# Substitutions in a minibinder against the HopJ type III effector protein

The target is the bacterial HopJ type III effector protein.

Target sequence: MALDILAQLDSGHAKFVDVIARIDSEYNHTATAFSNGTQHNAATENQGSAKVFSFAKINQLDQADTLKLFAEHYAAVLATPEANDHQNIRQFMQNGWDGIKFEGTALIAK

Starting binder sequence: SLAQIERNARWFQRFLRNNYDKRLRKNGRGPRARRAASDLTRRMFDDFLRAKRAASRAAGGGAAQERLFDRLARSARRQ

Here is the predicted structure of the unmutated complex.
Amino acid sequence: MALDILAQLDSGHAKFVDVIARIDSEYNHTATAFSNGTQHNAATENQGSAKVFSFAKINQLDQADTLKLFAEHYAAVLATPEANDHQNIRQFMQNGWDGIKFEGTALIAK
Amino acid sequence: SLAQIERNARWFQRFLRNNYDKRLRKNGRGPRARRAASDLTRRMFDDFLRAKRAASRAAGGGAAQERLFDRLARSARRQ
């Protein structure tokens, strides 16, 4: 299941909105706070990232495949290595899964 | 520009080297750990080149930029 969205991303046919729509079609989301390296995200913040990281963890994706789920936003980060936007992507590049800690369960399968 | 692409590539290669070293410090230096860290490094550099090629093409980049990307891809396989 995760492999087909990754294949669509590799072919250039999917955008971040498609990744989120796929996750929302399969899971019920609860706004959940999480830490990612030095970035702390309240339950009212960055819930698209919460969805991506939770989905990737459930599907046992490694660091590189998880980053691909950020689609055009990951590409933007790669194009601007000195910028400070998209801190959840940049922090995950730095630390991978070791930097991720959720304060609850963000996704439950439908 | 060609010079900007080269600067960004050097920065990213340094980042990947640091990431590789961090993973070995955490996971040990056995063959399985080295293979996993190397695979991750290669995949992330491929993603970097793909993103830079796309950005270059969108900005009107041509054959010179493509030759640079090809050279960077070949160079990365030696590391």

All structures and effects on binding described here are computed predictions, not measurements.

## R43P

Arg43, in binder helix 2, forms salt bridges with target Asp62 and Asp65 and rests against Ala64. With proline here, the mutant scores far below the starting design and is dropped. It cannot be placed reliably on the target, probably because proline both removes the charge pairing and disrupts the helix.

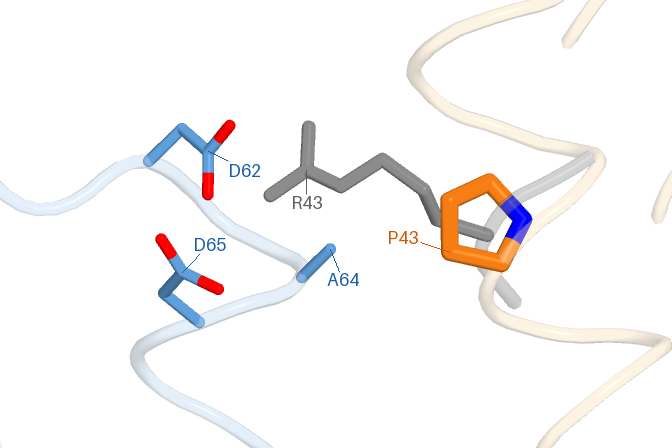
R43P near target Asp62, Ala64 and Asp65, with the old side chain gray, the new one orange and target residues blue. Each close-up shows one of several predicted models, with close polar atoms joined by dashes; the discussion ignores those that don't recur across predictions.

## K22N and F48W

Lys22 in helix 1 hydrogen-bonds to target Asn95 and the Gln94 backbone, while Phe48 in helix 2 lies against target Leu78. The double mutant ranks lower than the starting design. Asn22 makes no lasting contact, and Trp48 stays on Leu78. Either the lost hydrogen bonds or the larger ring could be responsible.

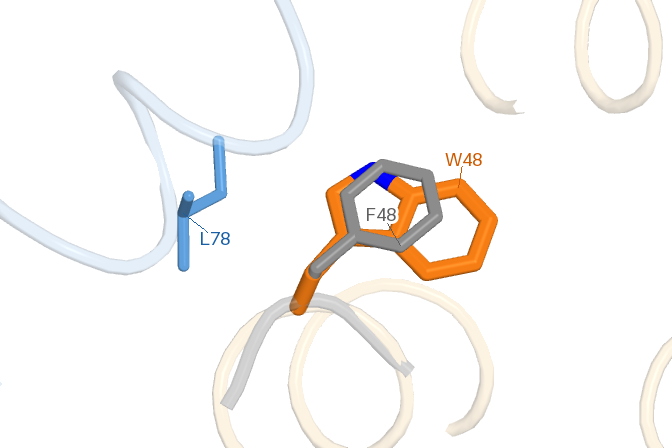
F48W beside target Leu78.

## F15L

Phe15 in helix 1 contacts target Met93 and Gln94. The leucine mutant is predicted to bind more tightly and becomes the best design so far. Leu15 retains only Met93, while binder Met44 gains contact with target Gln63. The smaller side chain may let the helices settle differently.

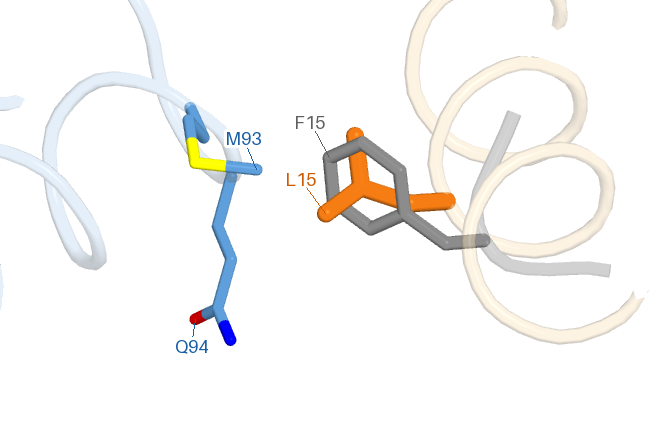
F15L with target Met93 and Gln94.

## K52I

Lys52 in helix 2 only grazes target Leu78 and Ala79. Isoleucine leaves predicted binding about unchanged and is not retained. It does sit against Ala79, but this small nonpolar contact appears to add little.

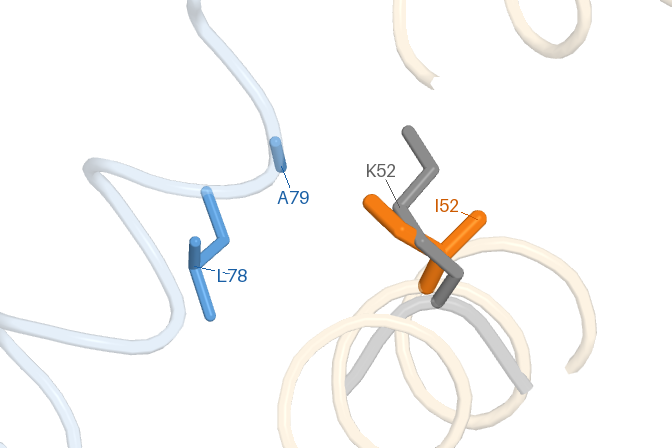
K52I next to target Leu78 and Ala79.

## K52Q

The same lysine, loosely touching target Leu78 and Ala79, now becomes glutamine. This mutant scores above the best design so far, and K52Q is carried forward with F15L. Gln52 hydrogen-bonds to the backbone of target Leu78. An isoleucine side chain cannot form that bond, which plausibly explains the difference.

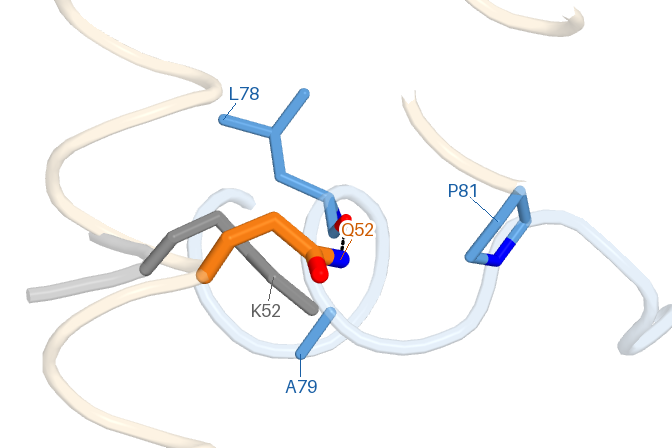
K52Q with target Leu78, Ala79 and Pro81.

## L15F and N19L

In helix 1, Leu15, which contacts target Met93, reverts to phenylalanine, and Asn19, which hydrogen-bonds to the Met93 backbone, becomes leucine. Predicted binding is improved, and the best design so far is now the starting sequence plus N19L and K52Q.

Phe15 regains target Gln94, while Leu19 only brushes Gln63, Met93 and Gln94. Binder Met44 shifts from target Gln63 and Ala64 to the hydrophobic Leu67 and Met93, and binder Trp11 reaches target Glu82. Better nonpolar packing may outweigh the lost hydrogen bond, although neither substitution is tested alone in this background.

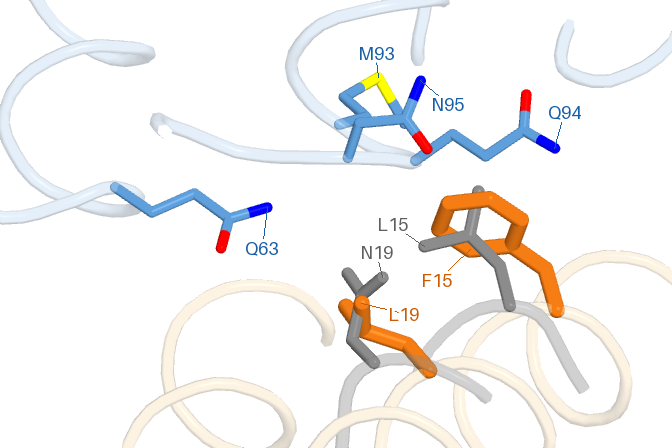
N19L and L15F with target Gln63, Met93, Gln94 and Asn95.

## A55Y

Ala55 in helix 2 makes marginal contact with target Ala79. The tyrosine mutant ranks about level with the best design so far and is set aside. Its ring covers target Ala75, Ala76 and Ala79, so extra contact at this edge seems to be worth little.

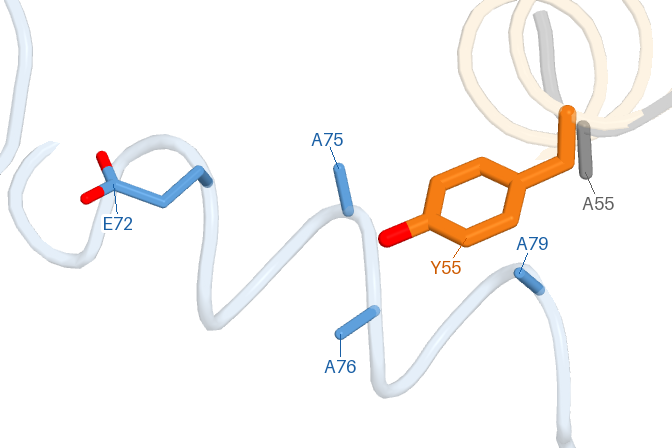
A55Y with target Glu72, Ala75, Ala76 and Ala79.

## F12M and R23Q

In helix 1, Phe12 rests on target Leu78 and Met93, and Arg23 hydrogen-bonds to target Gln63. Replacing both makes no clear difference to the score, and neither change is kept. Met12 only skims target Leu78, Pro81 and Met93, and Gln23 hardly reaches Gln63. The contacts do not explain why these losses are tolerated.

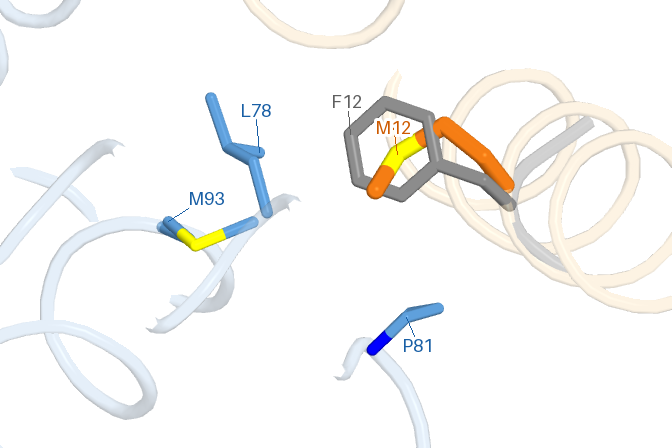
F12M with target Leu78, Pro81 and Met93.

## K26Y

Lys26 in helix 1 lies against target Asp98 and forms a salt bridge with it. With tyrosine, predicted binding is essentially unchanged, so lysine stays. Tyr26 has only faint contact with Asp98, which suggests that this salt bridge is dispensable.

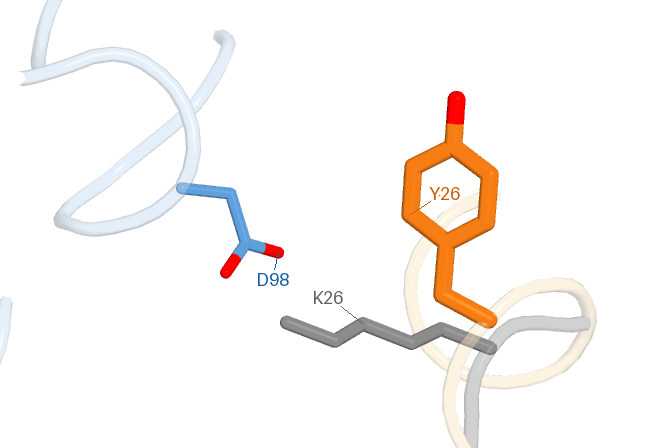
K26Y beside target Asp98.

## L19P and K26L

Binder Leu19 lightly touches target Gln63, Met93 and Gln94, and Lys26 pairs with target Asp98. The double mutant is far inferior by the score. Pro19 keeps the light contacts, and Leu26 meets Asp98 without a salt bridge, but binder Lys22 and Arg23 lose their hydrogen bonds to the target. Since K26Y tolerates loss of the bridge, distortion of helix 1 by proline is the likelier cause.

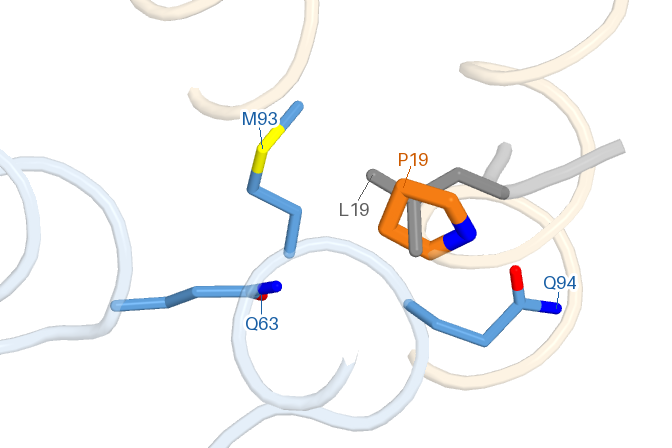
L19P with target Gln63, Met93 and Gln94.

## M44L

Met44 in helix 2 sits against target Leu67 and Met93. Leucine scores about the same and is not adopted. It contacts target Ala64 and Leu67, while binder Leu40 loses Ala64. Another hydrophobic side chain of similar size can apparently serve here.

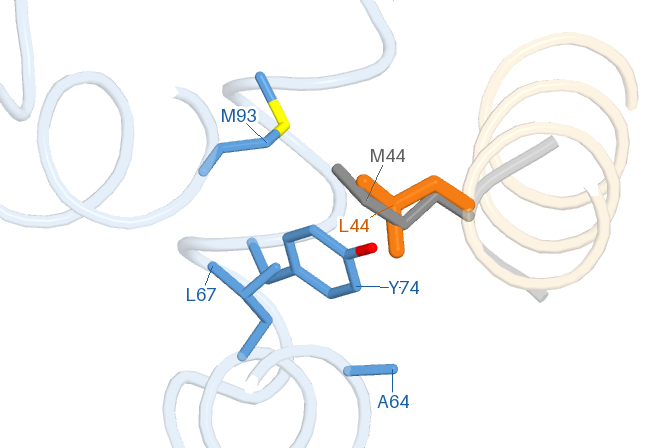
M44L with target Ala64, Leu67, Tyr74 and Met93.

## R7Y and R43F

Arg7 in helix 1 just reaches target Glu82, while Arg43 bridges target Asp62 and Asp65 and touches Ala64. This mutant is predicted to bind more weakly than the best design so far. Binder Tyr7 and Trp11 both gain hydrogen bonds to Glu82, but Phe43 keeps only Ala64. The lost salt bridges probably cost more than the new bonds provide.

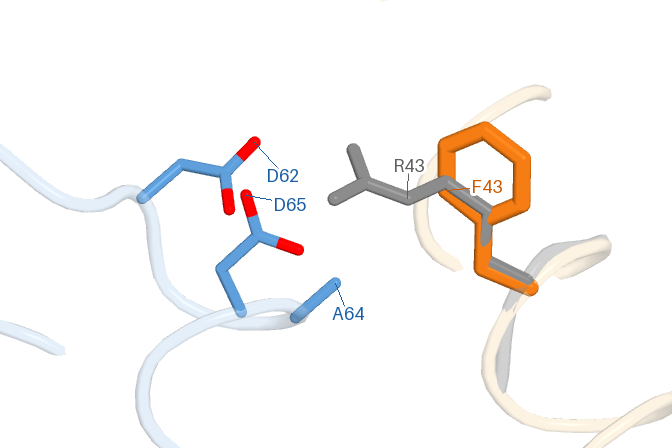
R43F with target Asp62, Ala64 and Asp65.

## R23S and A51M

Binder Arg23 hydrogen-bonds to target Gln63, and Ala51 in helix 2 fits against target Ala75 and Leu78. Together the substitutions reduce predicted binding. Ser23 has no stable partner, and Met51 touches the same residues as alanine. The mutant containing R23Q loses the same bond without penalty, so crowding at position 51 is a reasonable but unconfirmed explanation.

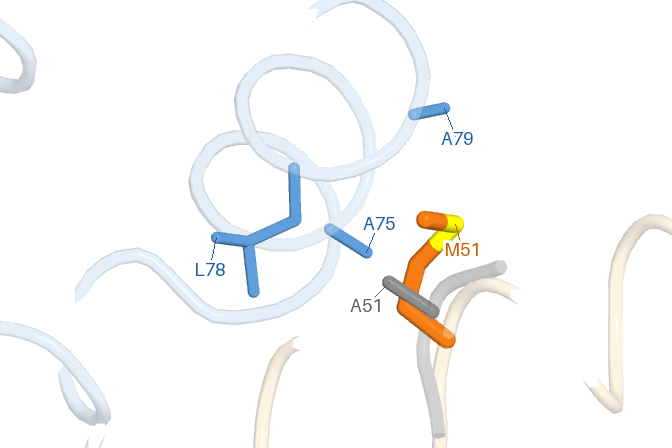
A51M with target Ala75, Leu78 and Ala79.

## L40Y and R43L

Leu40 in helix 2 contacts target Gln63 and Ala64, one turn from Arg43 and its salt bridges to target Asp62 and Asp65. The mutant ranks lower than the best design so far. Tyr40 keeps both contacts and adds a hydrogen bond to Gln63, but Leu43 has no steady partner and binder Met44 loses target Leu67. As with R43F, the missing positive charge is the likely cause.

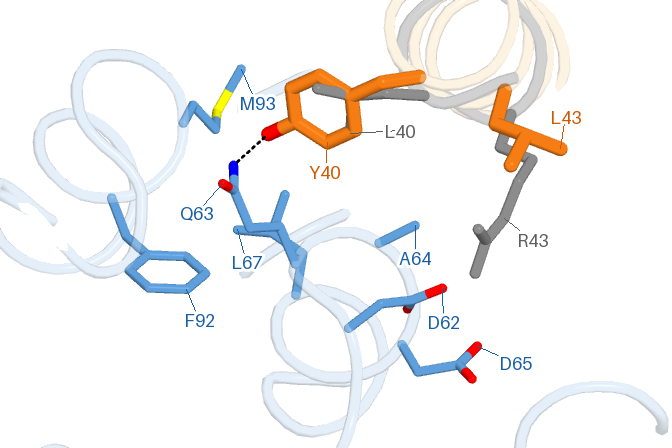
L40Y and R43L with target Asp62, Gln63, Ala64, Asp65 and nearby residues.

## M44E and A55G

In helix 2, Met44 contacts target Leu67 and Met93, and Ala55 grazes target Ala79. Predicted binding is greatly reduced in this mutant. Glu44 only brushes target Gln63, Gly55 holds no contact, and binder Leu40 comes away from Gln63 and Ala64. A carboxylate probably suits the hydrophobic patch poorly, and glycine may also loosen the helix.

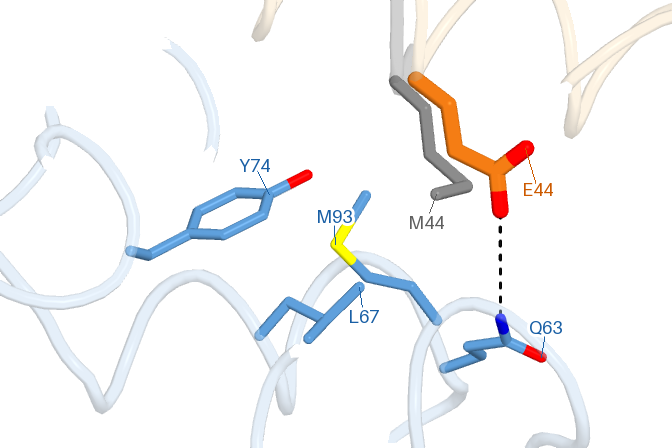
M44E with target Gln63, Leu67, Tyr74 and Met93.

## K26R and F48A

Binder Lys26 pairs with target Asp98, and Phe48 lies on target Leu78. The mutant scores on a par with the best design so far and is not carried forward. Arg26 preserves the salt bridge, Ala48 scarcely reaches Leu78, and binder Asp47 loses its salt bridge to target Lys68. The ring at position 48 seems unnecessary, unless arginine compensates for its loss.

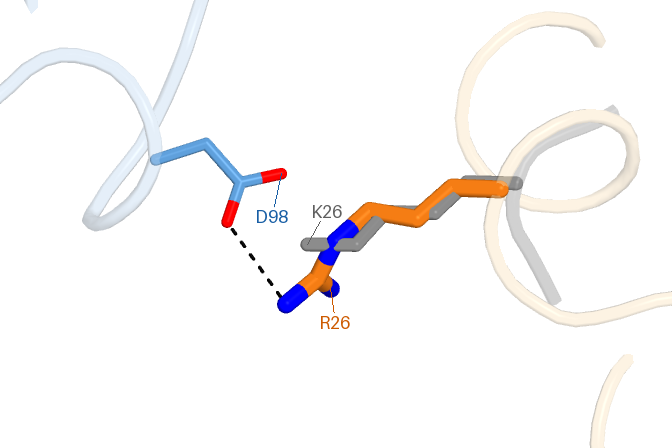
K26R beside target Asp98.

## F48Y

Binder Phe48, against target Leu78, gains a hydroxyl group. The result is inferior by the score, and phenylalanine stays. Tyr48 still contacts Leu78, but binder Asp47 loses its bridge to target Lys68. That bridge also disappears without penalty in the mutant containing F48A, so a poor fit of the larger, more polar ring may matter more.

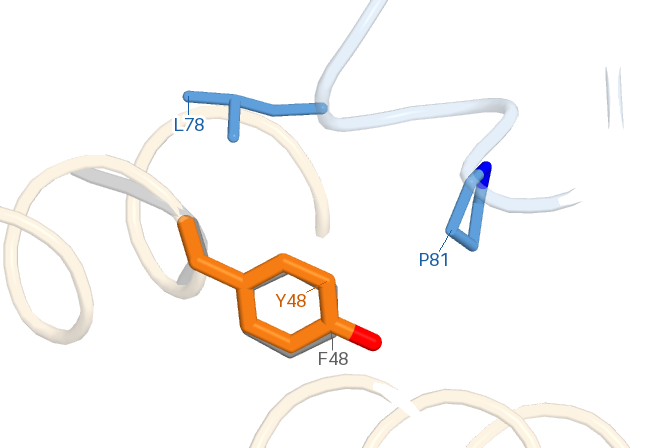
F48Y with target Leu78 and Pro81.

## N19L and K52Q: the final design

The best design overall differs from the start by N19L and K52Q. It scores far above the starting design, and its interface is predicted with confidence.

Final binder sequence: SLAQIERNARWFQRFLRNLYDKRLRKNGRGPRARRAASDLTRRMFDDFLRAQRAASRAAGGGAAQERLFDRLARSARRQ

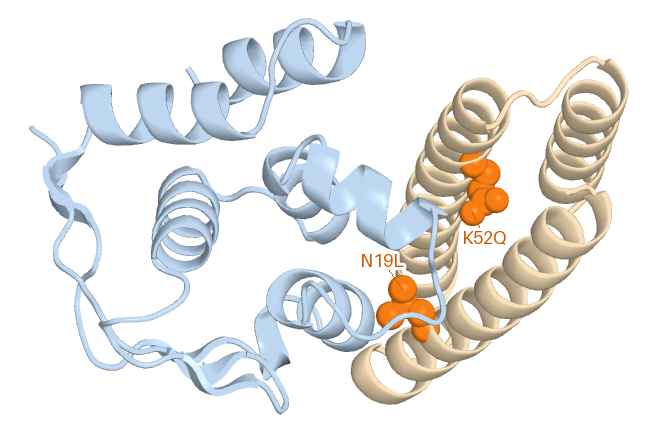
The final complex, with the target pale blue, the binder pale orange, and binder Leu19 and Gln52 as orange spheres.

On binder helix 2, the predictions favor arginine at position 43, facing target Asp62 and Asp65, and methionine or leucine at 44, against target Leu67. They also favor glutamine at 52, which in the final model hydrogen-bonds to the backbone of target Leu78 and Ala79. Position 51 probably needs to stay small, and 48 nonpolar and no larger than phenylalanine.

On helix 1, they favor Phe15 together with Leu19 near target Met93 and Gln94, and possibly the hydrogen bonds of binder Lys22. Positions 26 and 55 accept tyrosine without benefit. The changes to avoid are those found in the lowest-ranking mutants: proline within either helix, and an acidic residue at 44 combined with glycine at 55.